The target is peptidoglycan-recognition protein SC2-like, from Cypriniformes.

Target sequence: MKSPVQTVIIHHTALRYCDSVSQLAHIQHMHMQERGFDDIGYNFLISGDGMVYEGRGWGIVGAHAKEHNFNSVGIAFMGNFNDEMPSSAAQSALLRLLHIGVLHGHVWPNFVLEGHRDVAKTECPGEYLYALLPKLRDQLQNQ

Starting nanobody, numbered sequentially along the chain: EVQLVESGGGLVQAGGSLRLSCVASGITLEGYPLAWYRQPPGNERDWVATIGTRVTLYADSVKGRFTVSRDNAKNTLYLQMNSLEPEDTATYYCWDQRSQIWGQGTLVTVSS

Folding the sequences together gives this model.
């Protein structure tokens, strides 16, 4: 994987949130058993209470956006954001995660923030989270 | 070539109204979120509003005073600004998330 990467791609899991550890294990299982991946496809996941879970982590090529994995970090918000906003805690967790990523040289300071639907034919990361990306982009660049 | 062109800025007294336009060419705006930002003189650029297909979001500072809309037939995004205040003075930009492109901006000055 190239480091620093130039792109951050935002996803949602599109699953009903009930327990972050259980959802993480379920997604890992689906990705490995049904998709044939070596591990969970996302680099990081963010829960509704603002916890950051390491998927593949920094510096490991993800499996989250066909043809874009090599030069990007895939971050998934846990939940389904077709009809609701992510929590303020989850939004703050993203800002802190990417601040750390830039500070430690994992992501370029001028990185491009995209939704999955910007690079693939999908509704991911859901209408509400996707519409929020301009606001999040502004907050990240003002850090 | 993708271009976003803002217009409708000008000088207005506090309490007044303005309507800004953003005309897109080289892309179709229908079905994609579009955003308004503003940059007050000597300050950082701030997000103002986003219009998506089924959701519209506003910054707290403009909620209830500004309305974003679009006319897909004219490939145009609008920002209706009511009850303007001196702190609304800024250069206003439209932004397309998909193309990652800014417009050139249109200046709004609100005098007291």
């Amino acid at each position: 994987m190239k480091s620093p990467v130039q792109t951050v791609i935002i996803h949602h899991t599109a699953l009903r949130y009930c327990d972050s550890v259980s959802q993480l294990a379920h997604i890992q299982h689906m990705h490995m058993q049904e998709r044939g991946f070596d591990d969970i496809g996302y680099n990081f996941l963010i829960s509704g209470d603002g916890m950051v879970y390491e998927g593949r982590g920094w510096g490991i090529v993800g499996a989250h956006a066909k043809e874009h994995n090599f030069n990007s970090v895939g971050i998934a918000f846990m939940g389904n954001f077709n009809d609701e906003m992510p929590s303020s805690a989850a939004q703050s967790a993203l800002l802190r995660l990417l601040h750390i990523g830039v500070l430690h040289g994992h992501v370029w300071p001028n990185f491009v923030l995209e939704g999955h639907r910007d690079v693939a034919k999908t509704e991911c990361p859901g209408e509400y989270l996707y519409a929020l990306l301009p606001k999040l982009r502004d907050q990240l660049q003002n850090q | 070539e993708v271009q976003l062109v803002e217009s409708g800025g000008g000088l207005v007294q506090a309490g007044g109204s303005l309507r800004l336009s953003c005309v897109a060419s080289g892309i179709t705006l229908e079905g994609y979120p579009l955003a308004w930002y503003r940059q007050p003189p000597g300050n950082e650029r701030d997000w103002v509003a986003t219009i998506g297909t089924r959701v519209t979001l506003y910054a707290d500072s403009v909620k209830g005073r500004f309305t974003v809309s679009r006319d897909n037939a004219k490939n145009t995004l609008y920002l209706q600004m009511n009850s303007l205040e001196p702190e609304d003075t800024a250069t206003y930009y439209c932004w397309d998330q998909r193309s990652q492109i800014w417009g050139q901006g249109t200046l709004v000055t609100v005098s007291s």

Every structure and binding outcome described here is computed, not measured.

The first design makes the change Val55Leu in the binder's CDR2, where valine rests against the target's Glu127 and Tyr128. It is predicted to underperform the starting nanobody. Leucine keeps both contacts and also reaches target Ala131, so the contacts do not explain the loss. The change is set aside.

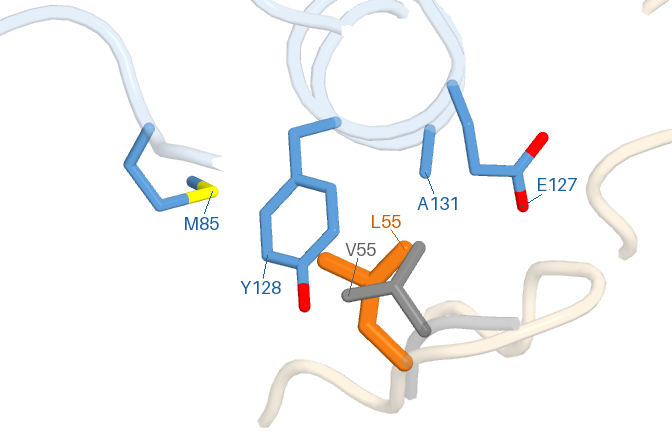
Val55Leu beside target Glu127, Tyr128 and Ala131, with the old side chain gray, the new one orange and target residues blue. These views use one predicted model apiece and draw its polar contacts as dashes; only those that persist from model to model count as bonds in the text.

Next comes Glu30Gly+Gln100Arg. Glu30 in CDR1 has no steady partner, while Gln100 in CDR3 lies against target Val112. The predicted result is a large loss relative to the start. Gly30 stays out of contact, and Arg100 keeps Val112 while adding a salt bridge to target Glu114. Elsewhere, binder Thr53 gains a hydrogen bond to target Glu127, and binder Gln97 loses its packing against target Leu133. Neither change can be blamed alone, but a new salt bridge evidently guarantees nothing.

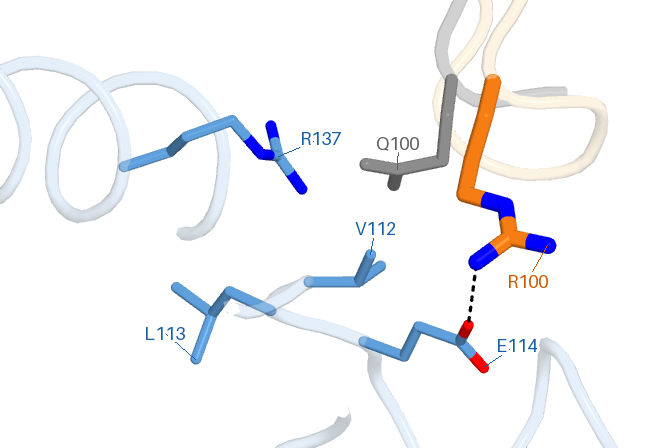
Gln100Arg with target Val112, Leu113 and Glu114.

Tyr32Leu replaces a CDR1 ring that only grazes target Tyr130. Carrying it, the binder is expected to bind far worse than the start. The model cannot place this design reliably, and so faint an original contact hardly explains why.

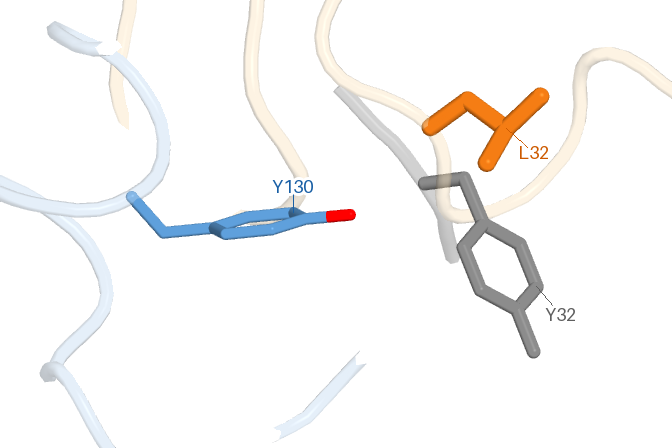
Tyr32Leu near target Tyr130.

Pro33Val+Val55Leu pairs the earlier CDR2 change with one in CDR1, where proline touches target Tyr130 and Ala131. The modelled interaction is stronger than that of the start. Val33 keeps those contacts and adds target Pro134, while Leu55 again reaches Ala131. Binder Gln100 gains a hydrogen bond to the backbone of target Leu113, though some other contacts lapse. Since Val55Leu alone loses, Pro33Val makes the difference, perhaps because its branched side chain fits more snugly against the helical surface. Both changes carry forward as the best design so far.

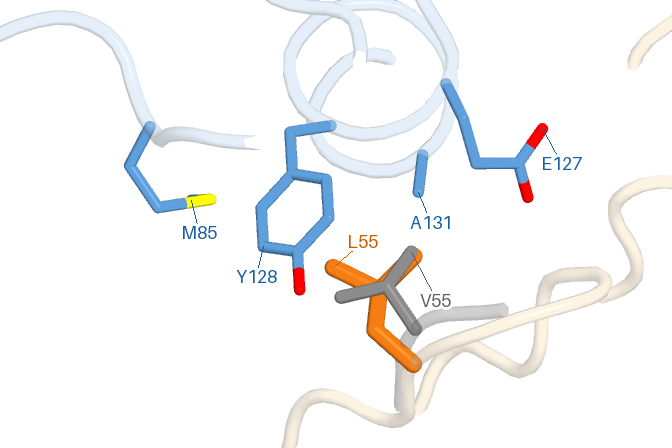
Val55Leu in the paired design, with target Glu127, Tyr128 and Ala131.

Leu57Tyr alters a CDR2 residue that sits against target Met85 and Leu132. The change is predicted to be strongly affinity-reducing. No dependable placement emerges; this hydrophobic patch may suit leucine better than a longer, rigid ring with a polar tip.

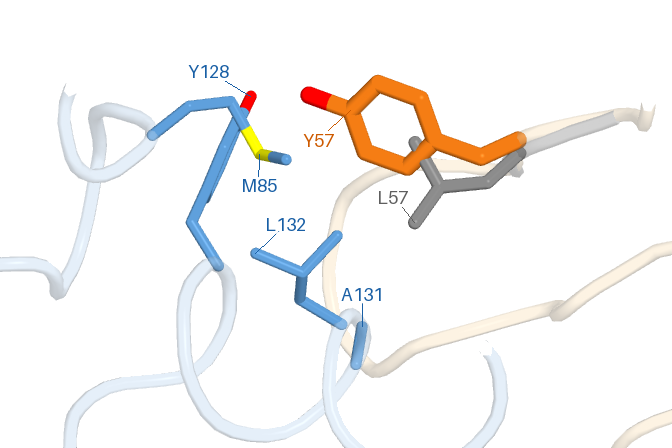
Leu57Tyr laid onto the earlier pose, with target Met85 and Leu132.

Val33Ala+Thr50Ser trims two binder side chains: Val33, on target Tyr130, Ala131 and Pro134, and Thr50 in CDR2, on Ala131. In the prediction, this design roughly matches the best design so far. Ala33 retains only Tyr130, adding a backbone hydrogen bond to it, and Ser50 hydrogen-bonds to the Ala131 backbone. The backbone of binder Gly31 also bonds to target Arg117. New polar contacts may offset the lost packing. Neither change is kept.

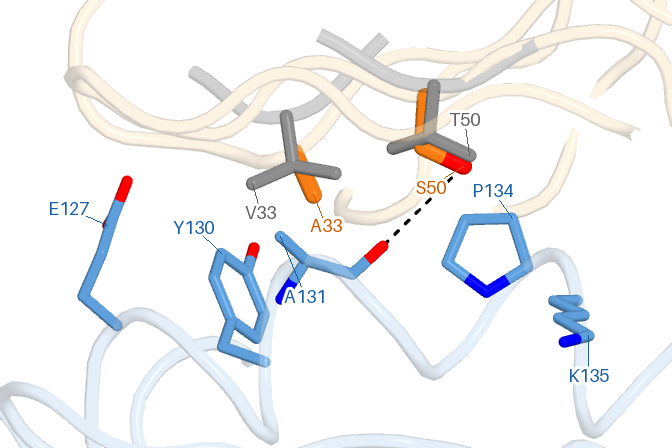
Val33Ala+Thr50Ser with target Tyr130, Ala131 and Pro134.

Val33Pro+Gly52Met restores the proline and puts a long side chain on a CDR2 glycine that just brushes target Glu127. The computed result is a large loss against the best design so far. The binder docks differently, with Met52 on target Met85, Tyr128 and Ala131, and Pro33 on target Glu127 and Ala131. Methionine may need more room than the earlier pose allows, but its effect is not separated from losing valine.

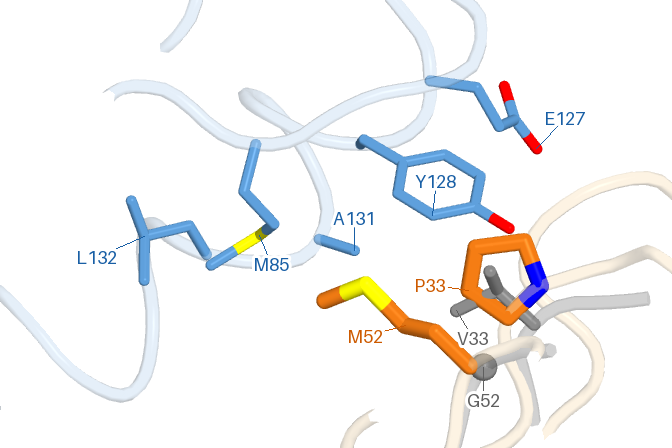
Val33Pro+Gly52Met with target Met85, Glu127, Tyr128 and Ala131, the old binder laid onto the new pose.

Arg54Gly removes a CDR2 side chain that forms a salt bridge with target Asp83, hydrogen-bonds to the Asn82 backbone and leans on Glu127. The binder is predicted to bind much like the best design so far. Gly54 scarcely meets Glu127, while binder Leu57 regains target Ala131. Arginine's polar contacts may earn little more than they cost in lost hydration and flexibility. Arg54 stays.

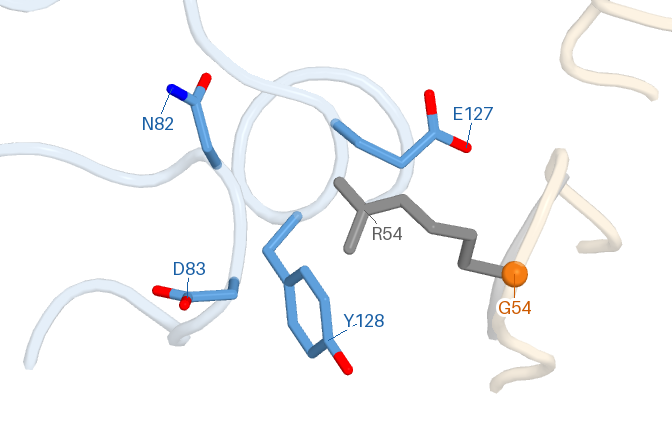
Arg54Gly with target Asn82, Asp83 and Glu127.

Ala35Leu+Leu55His changes a CDR1 alanine on target Pro134 and the CDR2 leucine on target Glu127, Tyr128 and Ala131. The modelled interaction is far weaker than that of the best design so far, with no trustworthy pose. Crowding at position 35 or a polar ring at 55 could be responsible.

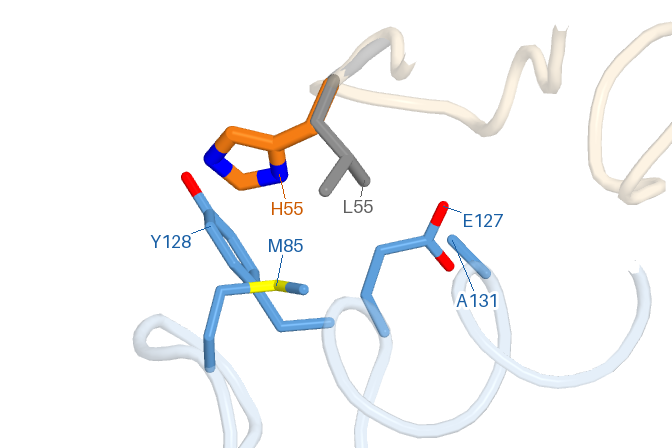
Leu55His laid onto the earlier pose, with target Glu127, Tyr128 and Ala131.

Leu55Gln alone swaps that same leucine for an amide. It is computed to reduce affinity sharply. The binder shifts, and Gln55 hydrogen-bonds to the backbone of target Asp83 and, through its own backbone, to target Tyr128. Binder Val33 leaves target Tyr130, Ala131 and Pro134 for Glu127. Nonpolar packing at position 55 probably helps hold the wider interface in register.

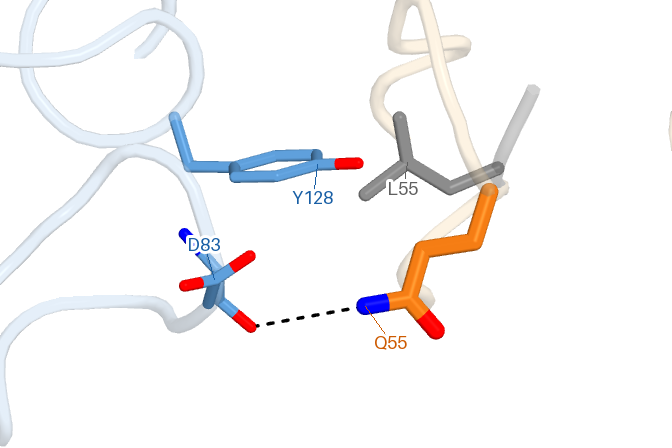
Leu55Gln with target Asp83 and Tyr128, the old binder laid onto the new pose.

Val33Trp+Arg98Lys changes the valine on target Tyr130, Ala131 and Pro134, along with a CDR3 arginine touching target Asp118. This design is predicted to fall far short of the best design so far. Its position on the target is uncertain. Tryptophan may be too bulky here, although the lysine could also contribute.

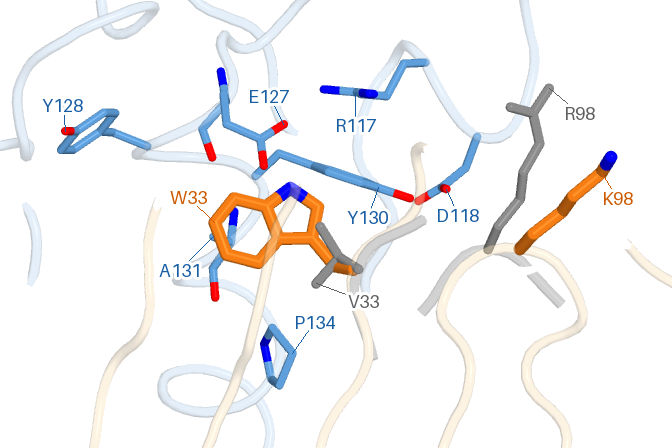
Val33Trp+Arg98Lys laid onto the earlier pose, with target Asp118, Tyr130, Ala131 and Pro134.

Gly52Ala adds a methyl group where glycine skims target Glu127. The predicted result is a gain over the best design so far. Ala52 now packs against Glu127, and binder Arg54 recovers a backbone hydrogen bond to that residue. Framework Glu44 and Arg45 also engage target Asn142. The methyl plausibly fills a small gap and steadies the loop without displacing the binder. It carries forward with Val33 and Leu55.

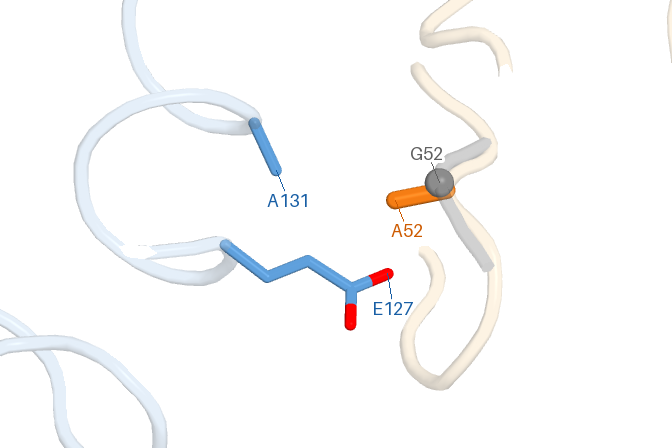
Gly52Ala with target Glu127 and Ala131.

Leu57Asn+Gln97Ile changes the leucine on target Met85, Ala131 and Leu132, together with a CDR3 glutamine. That glutamine hydrogen-bonds to target Asp118 and the Leu113 backbone while touching Tyr130 and Leu133. The binder is expected to bind far worse than the best design so far, and no reliable complex is found. Putting an amide on a greasy patch and removing one from its hydrogen-bond partners could each do harm.

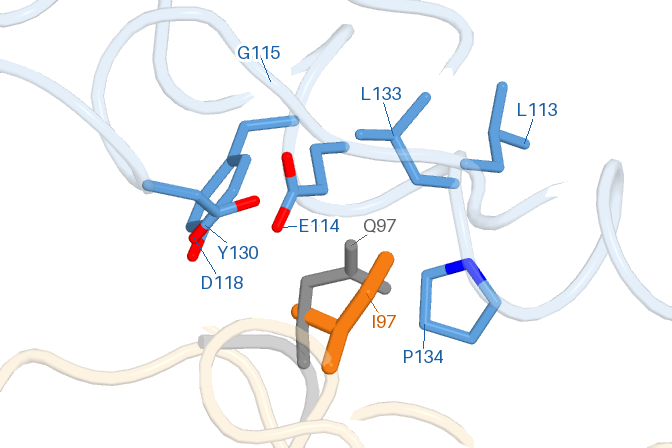
Gln97Ile laid onto the earlier pose, with target Leu113, Asp118, Tyr130 and Leu133.

Tyr32Leu returns, now in a binder whose Tyr32 has no persistent target contact. The modelled interaction about matches that of the best design so far. Leu32 finds no partner either and is not kept. The contrast with its earlier large loss suggests that a change's effect depends on the surrounding sequence.

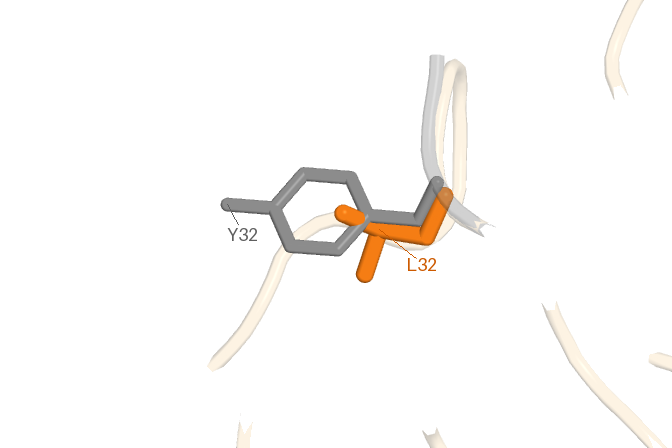
Tyr32Leu, with no target residue close enough to draw.

Ser99His alters a CDR3 residue with no steady hold on the target. The prediction is roughly affinity-neutral. Histidine likewise stays clear, which probably explains the tolerance, although binder Glu44 and Arg45 lose their contacts with target Asn142. Ser99 stays.

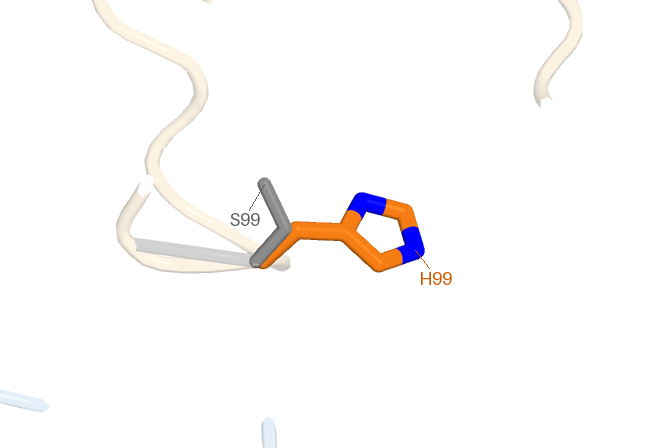
Ser99His, with no target residue within drawing range.

Val33Tyr+Leu55Ile changes the valine on target Tyr130, Ala131 and Pro134, and the leucine on target Glu127, Tyr128 and Ala131. It is predicted to underperform the best design so far by a wide margin. Ile55 keeps leucine's partners. Tyr33 retains Tyr130 and hydrogen-bonds to target Arg117 and Glu127, but gives up Ala131 and Pro134. That lost packing is a plausible cause, though isoleucine's different shape may also matter.

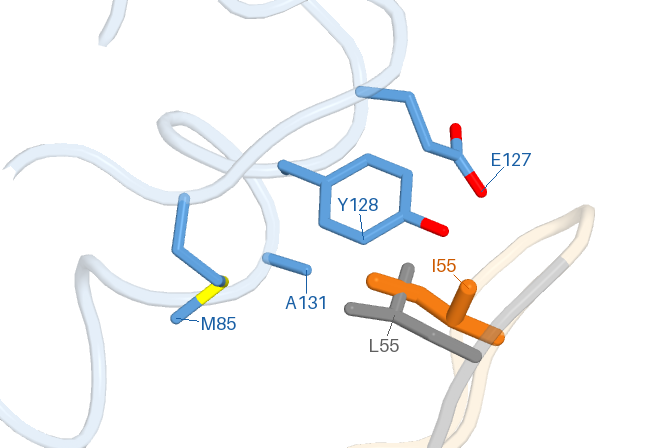
Leu55Ile with target Glu127, Tyr128 and Ala131.

The best design overall carries Pro33Val+Gly52Ala+Val55Leu. It has a confidently modelled interface and is predicted to bind far better than the start.

Final sequence: EVQLVESGGGLVQAGGSLRLSCVASGITLEGYVLAWYRQPPGNERDWVATIATRLTLYADSVKGRFTVSRDNAKNTLYLQMNSLEPEDTATYYCWDQRSQIWGQGTLVTVSS

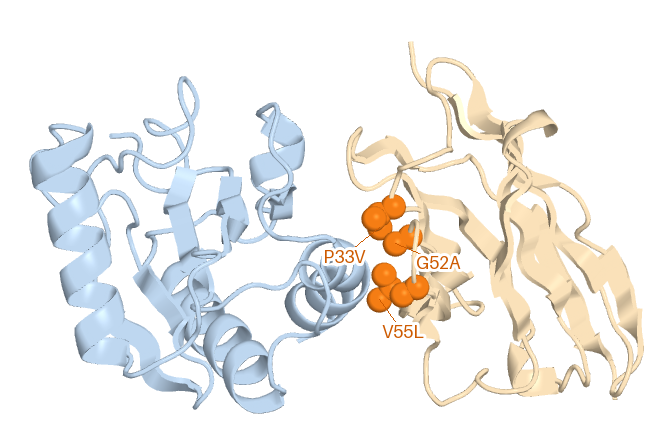
The final complex, with the target pale blue, the binder pale orange and the changed side chains as orange spheres.

The predictions favor compact, nonpolar packing along the target's helical stretch from Glu127 to Pro134. On the binder, that means valine at 33, alanine at 52, leucine at 55 when accompanied by Val33, and leucine at 57 against target Met85 and Leu132. They also favor keeping Ala35 small and Gln97 able to hydrogen-bond to target Leu113 and Asp118, though both are changed only in pairs. Binder Tyr37, Trp47 and Trp95 supply aromatic contacts around target Pro134 and are never varied. Arg54 and Ser99 appear replaceable.

The predictions disfavor glutamine at binder position 55, tyrosine at 57, and the paired designs that put bulky side chains at 33, 35 or 52. At this site, extra hydrogen bonds or salt bridges bring no predicted gain when the fit against the helices suffers.